The target is a hydrogenase maturation protease from Alphaproteobacteria, or possibly one domain of it.

Target sequence: MVLPPVADLMPLDVVVIGCGNPNRSDDGVGPHLIAQMRENGVPEHTRIFDGGTDGMSVMYSARGATHLIIVDARVPEGSPGTIYEVPGEVLEAPPNNSLNLHDFRWDHALYAGRRIYGDAFPKTTSVLLIEAATLELGLGLSDEVSRAARTVECRIRDLIDTWSEA

Starting nanobody, numbered sequentially along the chain: QVQLQESGGGSVQPGGSLTLSCAASGYTYNIRGMGWFRQAPGKENEGVAAISINTGGTTYADSVKGRFTISRDNAKDTVYLRMNSLKPEDTAIYYCASQRLDEYTGKLEEYWGQGTQVTVSS

The predicted pose of the binder on its target:
């Protein structure tokens, strides 16, 4: 007798992780977003975590979830506050040997998490990157990045609503 | 190892109500969720309802939405399935199932109870 997988019946469990270093100006946008979401009210079916710069924290927090959303900063490229949703093909690829610190955090965390946790790692992953204006030592977000964090929160809530209705 | 014990099954007339319970015991650390499946005579096993330990969120099969409610005792590893407005097509063996995360292997392990009979007939 073939039993249906318990996983097929399990309810939505979304983990949102904000990555980054709040002591490096706009690199603090991930942790800022998490604090912002906590203040505005955490959506149903959702757990949120400040992941800092520690990829092990990301992997540990994502264990057992059905969906994973990672928010992180992207290095300045002339359009501060621009929001990038990483294509699924890039999310599935092994990480390259990039010297970009931000790419290193999320792409290596995903790769390691899938290998370590296998079936327990979320099957659906979204990565949202916000282009920084500055990564200099300092506290606080630029205006462009602060506005982008509000937009990304709306996008996250929209994603969760979509998955809840599916 | 997790052991699941169902109770609360029985016979009821159409329109009646029953509440099933499922107690988890043994090594219950990292249970991610618990739920109910059912198997009617001559049919495949189907999911009925589940609840997430992590979020408290729930899922229901379309055939039972609005009639069945799954809930959890926050202080214990016990879940309940309150079944209202029962129909003859709800007649089945109901199985409790759980999913536990094994930290050593990274695998999700499934555990099943022995089943409890629910019969809805005139």
């Amino acid at each position: 007798m073939v039993l249906p997988p318990v996983a097929d019946l399990m309810p939505l469990d979304v983990v949102v992780i904000g990555c980054g270093n709040p002591n490096r100006s706009d690199d603090g946008v991930g942790p800022h977003l998490i604090a912002q979401m906590r203040e505005n009210g955490v959506p149903e079916h959702t757990r949120i975590f400040d992941g800092g710069t520690d990829g092990m924290s990301v992997m540990y927090s994502a264990r057992g979830a059905t969906h994973l959303i990672i928010v992180d900063a992207r290095v300045p490229e002339g359009s501060p506050g621009t929001i990038y949703e990483v294509p699924g093909e890039v999310l599935e690829a092994p990480p390259n040997n990039s010297l970009n610190l931000h790419d290193f955090r999320w792409d290596h965390a995903l790769y390691a998490g899938r290998r370590i946790y296998g079936d327990a790692f979320p099957k659906t992953t979204s990565v949202l990157l916000i282009e920084a204006a500055t990564l200099e030592l300092g506290l606080g977000l630029s205006d462009e990045v602060s506005r982008a964090a509000r937009t990304v929160e709306c996008r996250i809530r929209d994603l969760i609503d979509t998955w809840s209705e599916a | 190892q997790v052991q699941l014990q169902e109770s609360g099954g029985g016979s009821v007339q159409p329109g009646g109500s029953l509440t099933l319970s499922c107690a988890a015991s043994g090594y219950t650390y990292n249970i991610r969720g618990m739920g109910w499946f059912r198997q009617a005579p001559g049919k495949e096993n189907e999911g009925v309802a589940a609840i997430s330990i992590n979020t408290g969120g729930t899922t229901y099969a379309d055939s039972v939405k609005g009639r069945f409610t799954i809930s959890r005792d926050n202080a214990k590893d016990t879940v309940y399935l309150r079944m209202n407005s029962l129909k003859p097509e709800d007649t089945a063996i109901y199985y409790c199932a759980s999913q536990r995360l094994d930290e050593y292997t990274g695998k999700l392990e499934e555990y099943w109870g022995q089943g409890t009979q629910v019969t809805v007939s005139s």

All structures and outcomes here come from computation, so they are predictions that no experiment has checked.

With G57S+Q99R in the nanobody, predicted binding is greatly reduced. G57 in CDR2 lies just within reach of target P11 and H45, and Q99 in CDR3 grazes target V6, A7 and M10. The variant cannot be placed reliably. Arginine may suit that nonpolar patch poorly, but this design cannot separate the two changes.

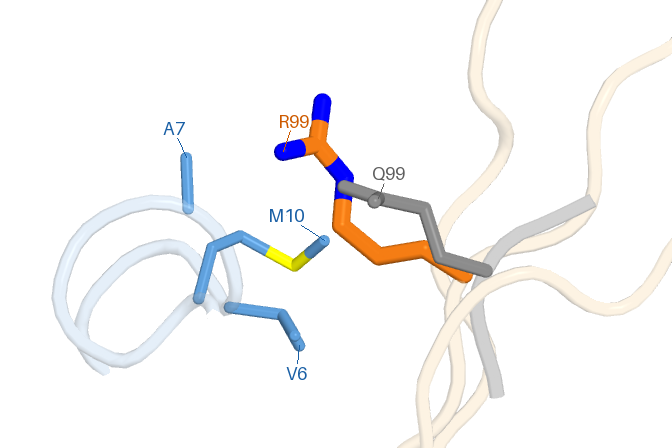
Q99R beside target V6, A7 and M10, with the old side chain gray, the new one orange and target residues blue. These views use one predicted model apiece and draw its polar contacts as dashes; the text counts only contacts that most of the models share.

G33V+E110N is expected to enhance affinity. In CDR1, glycine only brushes target M10, whereas valine fills the space against V6, M10 and P11, a plausible hydrophobic gain. In CDR3, N110 gives up the glutamate's contact with target P5 and its hydrogen bond to the V6 backbone. Binder R32 also reaches target M10, while binder F37 loses L9. Neither change is tested alone, and both enter the parent sequence.

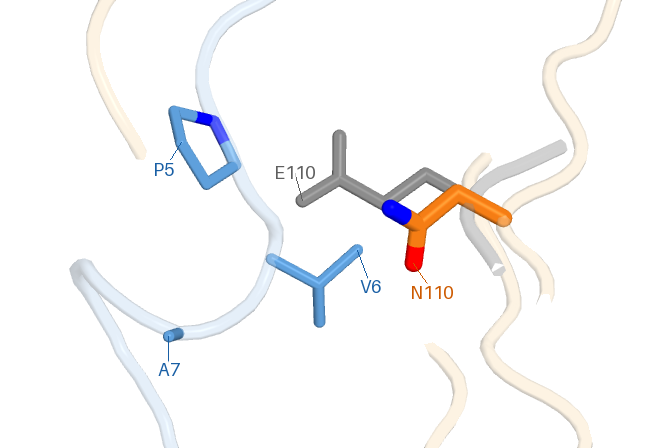
E110N near target P5, V6 and A7.

R32A+D102M is expected to hurt badly, and leaves the binding mode uncertain. R32 in CDR1 rests against target M10 and G64 and hydrogen-bonds to the G64 backbone, which an alanine side chain cannot do. D102 in CDR3 has no steady partner, so the lost bond is the more obvious suspect, though methionine may contribute.

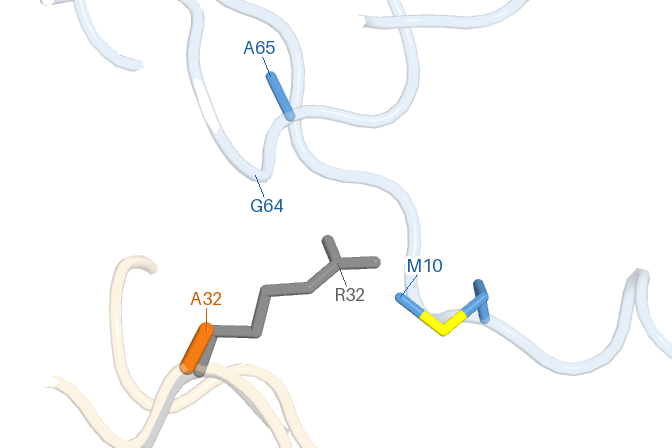
R32A with target M10, G64 and A65.

Predicted binding is essentially unchanged by L101F+G106T, both in CDR3. Phenylalanine leaves target R63, the leucine's partner, for Y117 and A120. Where glycine skims those two residues, T106 forms a backbone-to-backbone hydrogen bond with target D119. The loop seems to trade one set of contacts for another, and the parent sequence is kept.

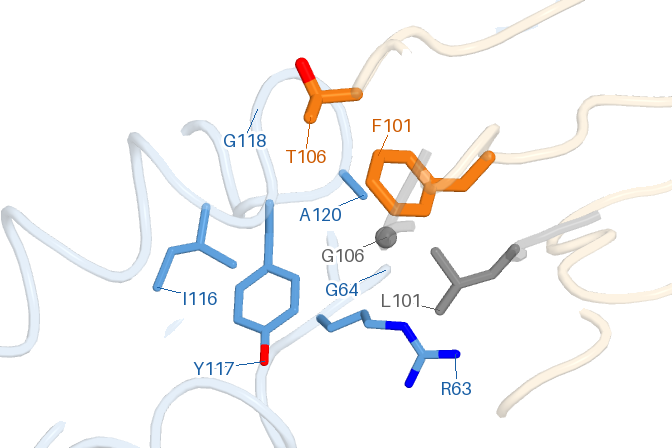
L101F+G106T among target R63, Y117, A120 and their neighbors.

The modelled interface deteriorates sharply with R32F+G57L, and no dependable complex emerges. Phenylalanine cannot supply the arginine's hydrogen bond to target G64, and leucine adds bulk where glycine sits near target P11 and H45. Either could be responsible.

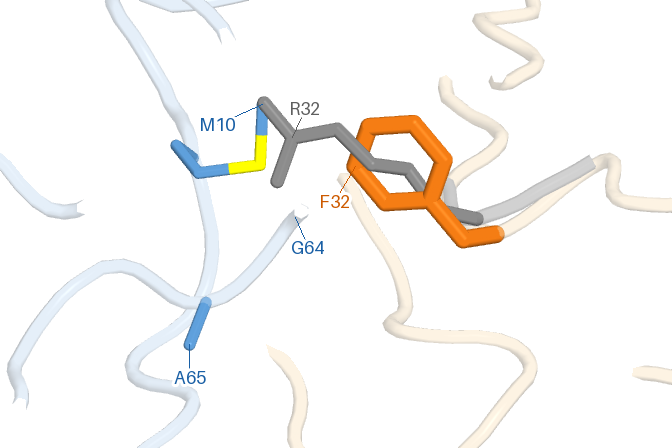
R32F laid onto the parent's pose, beside target M10, G64 and A65.

Q99R alone is expected to give a much weaker binder, again without a trustworthy pose. Glutamine makes only light contact with target V6 and M10, so there is little direct interaction to lose. More likely, the long, charged arginine cannot be accommodated against these hydrophobic side chains. This change could account for the result of G57S+Q99R.

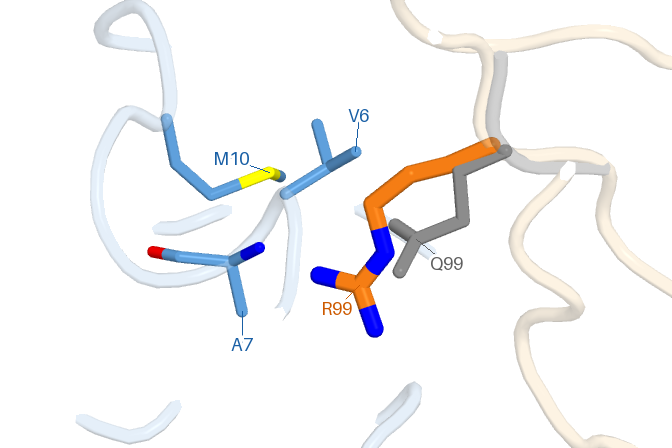
Q99R next to target V6, A7 and M10.

T59Q+D102Y greatly reduces predicted binding. T59 in CDR2 fits against target L9 and P11, and the longer, more polar glutamine may disturb that fit. Tyrosine replaces an aspartate with no lasting target contact. Since the model finds no convincing arrangement, the cause stays open.

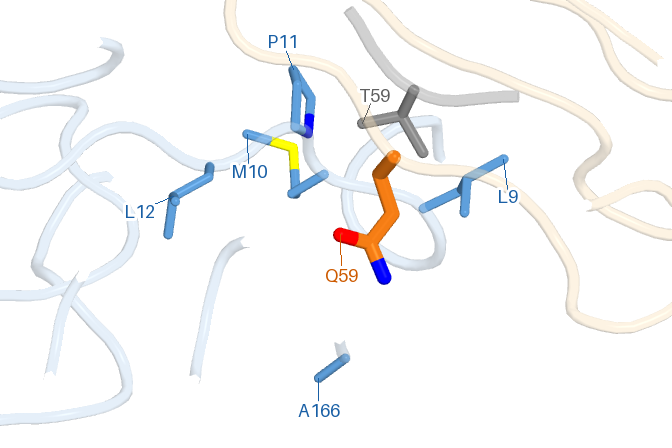
T59Q with target L9, M10, P11 and L12.

N54W+L101D is expected to reduce affinity severely. N54 in CDR2 hydrogen-bonds to target D13 and leans on R47, a polar site that may not take a large indole ring. Aspartate removes the leucine's nonpolar contact with target R63, and the prospect of a salt bridge does not rescue the pair. The variant has no reliable pose.

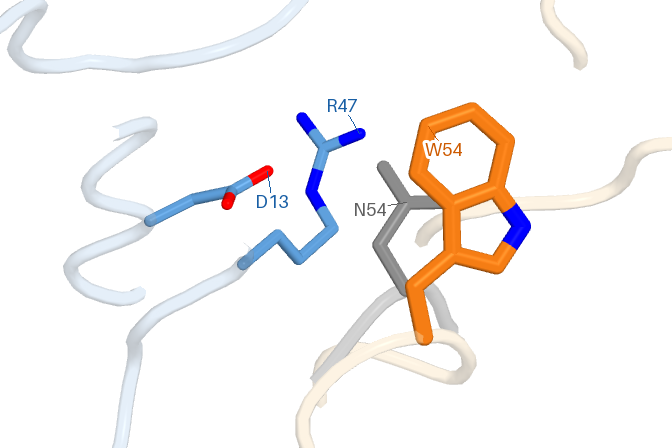
N54W beside target D13 and R47.

With V33M+S52N, the modelled interface deteriorates. Methionine keeps target V6 and M10 but loses P11, while N52 in CDR2 touches P11 as serine does. Nearby, binder N54 loses its hydrogen bond to target D13. Gains by binder F37, E103 and N110, with target L9, Y60 and V6 respectively, do not compensate. The larger side chains may unsettle the fit around P11.

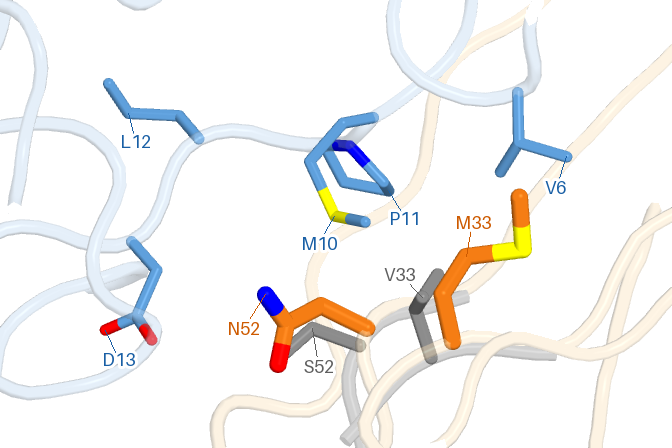
V33M+S52N along target V6, M10, P11, L12 and D13.

G57R+L101G is expected to hurt greatly, and the model cannot settle on a complex. Arginine may crowd the space by target P11 and H45, while glycine removes the side chain that meets target R63 and may loosen CDR3. Their shares cannot be told apart.

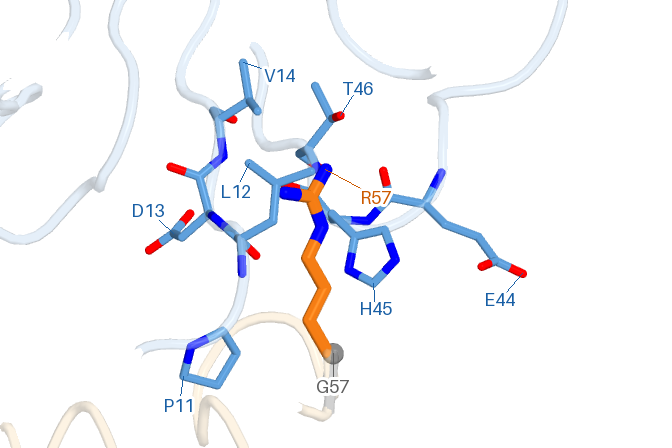
G57R laid onto the parent's pose, near target P11, L12, D13 and H45.

G57S alone improves predicted binding. Where glycine hardly reaches the target, serine nestles against P11 and L12 and hydrogen-bonds to both H45 and the L12 backbone. Binder T55 gains a bond to that backbone too. A small hydroxyl side chain appears to fill the gap and satisfy its polar groups, which further implicates Q99R in the earlier pair. G57S joins the parent sequence.

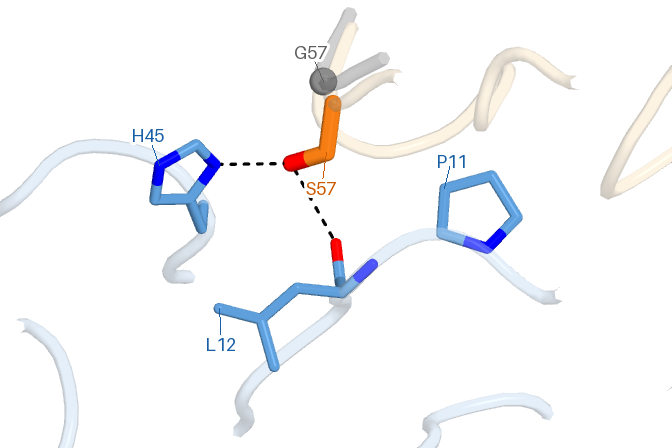
G57S with target P11, L12 and H45.

T59N is expected to make a weaker binder. Asparagine keeps the hydrogen bond to the target L9 backbone but swaps the threonine's contacts with L9 and P11 for M10. Binder V33, A50 and S52 all lose target P11 as well. New interactions, including a salt bridge from binder R32 to target D13, do not make up for this. The branched threonine probably helps keep the proline enclosed.

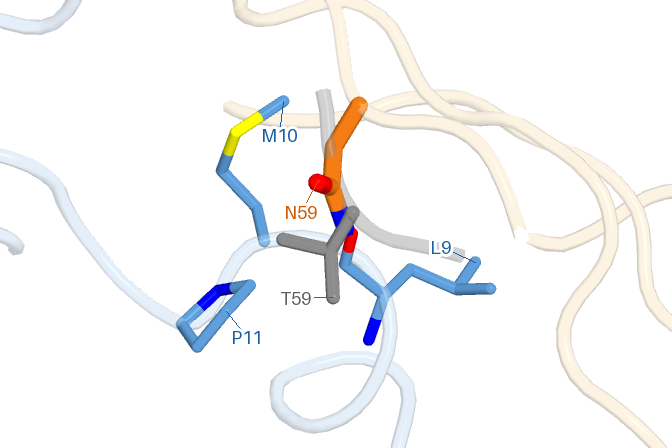
T59N beside target L9, M10 and P11.

Predicted binding is strongly reduced by E103W+T105Y in CDR3. Tryptophan exchanges the glutamate's salt bridge with target R63 for contact with Y60. Threonine grazes target I116, but tyrosine finds no steady partner. The lost charge pair is a likely cause, although it is not tested separately.

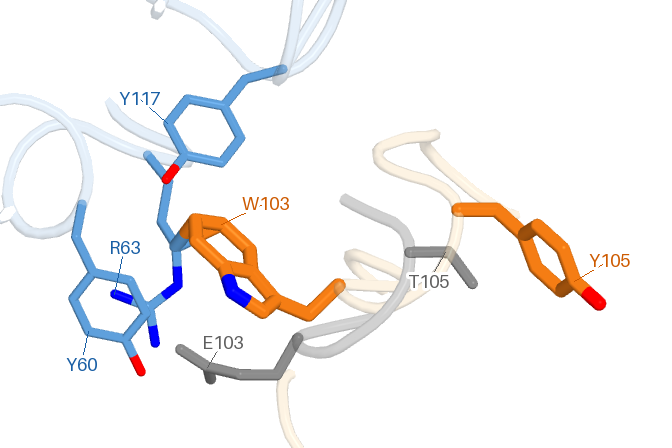
E103W+T105Y with target Y60, R63 and Y117.

The modelled interface improves with R32N+L101I. Asparagine retains the contact and backbone hydrogen bond with target G64, while giving up M10. Isoleucine lies against target R63, as leucine does. These contacts do not explain the gain, but they suggest that position 32 can do its job without a positive charge. Both changes are carried into the parent sequence.

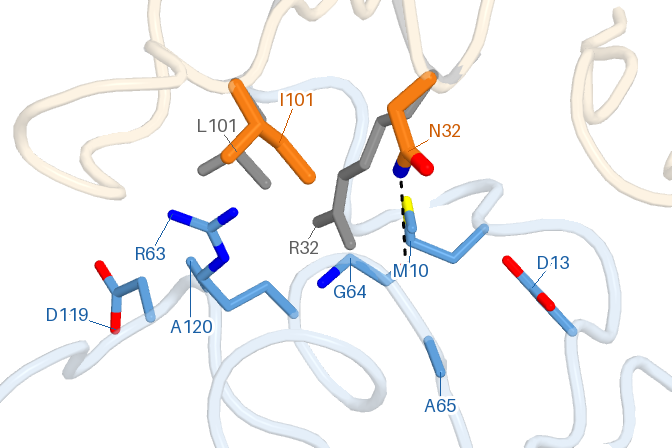
R32N+L101I near target M10, R63 and G64.

T55E+S57W is expected to reduce affinity drastically, with no credible pose remaining. Both original CDR2 residues hydrogen-bond to the target L12 backbone. T55 also touches target D13, H45 and R47, and S57 bonds to H45. Glutamate would bring a negative charge near D13, and tryptophan is probably too large for the serine's niche.

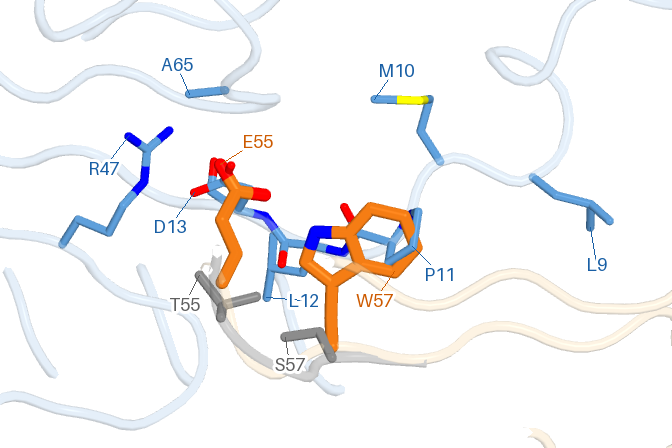
T55E+S57W laid onto the parent's pose, with target P11, L12, D13 and R47.

D102R+G106K is expected to hurt. Aspartate sits at the edge of target R63, whereas arginine makes no stable contact. Lysine reaches target I116 and Y117, where glycine only skims Y117 and A120, and binder F37 gains target L3. Added positive charge near R63 may outweigh these gains, so the parent sequence stands.

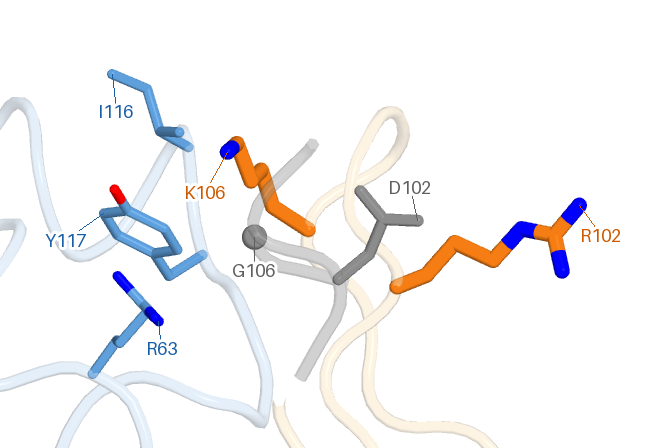
D102R+G106K beside target R63, I116 and Y117.

The best design overall carries R32N+G33V+G57S+L101I+E110N. It is expected to be a much stronger binder than the starting nanobody, and its interface is modelled with confidence.

Final sequence: QVQLQESGGGSVQPGGSLTLSCAASGYTYNINVMGWFRQAPGKENEGVAAISINTGSTTYADSVKGRFTISRDNAKDTVYLRMNSLKPEDTAIYYCASQRIDEYTGKLENYWGQGTQVTVSS

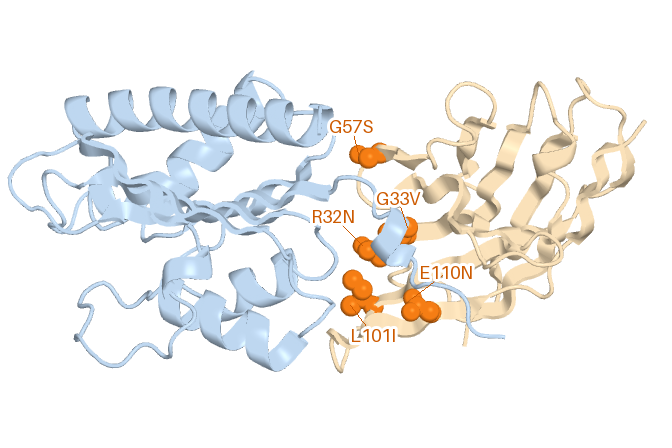
The final complex, with the target pale blue, the binder pale orange and side chains that differ from the start as orange spheres.

Against this target, the predictions favor a close, largely nonpolar fit along its N-terminal stretch. Binder framework residues F37, N45, Y95 and W112 cover target M1 to P4 and V6, although none of them is varied here. Binder V33, A50, S52 and T59 surround target L9, M10 and P11. Compact side chains seem best there, since both designs that visibly lose contact with P11 have reduced predicted binding.

Beside that patch, the model favors small polar residues: binder N54 for target D13, and T55 and S57 for the L12 backbone and H45. Serine at 57 is the only improvement traced to a single change. The preferred design also has a hydrogen-bond donor at binder position 32 for the target G64 backbone, a hydrophobic residue at 101 and glutamate at 103, which forms a salt bridge with target R63 in earlier designs. Binder L108 adds contact with target D119 and A120.

The clearest changes to avoid are Q99R and T59N, each predicted to hurt on its own. On the weaker evidence of paired changes, the predictions also disfavor bulky residues at binder positions 54 and 57, glutamate at 55, nonpolar residues at 32, glycine or aspartate at 101, and replacing the acidic residues at 102 and 103.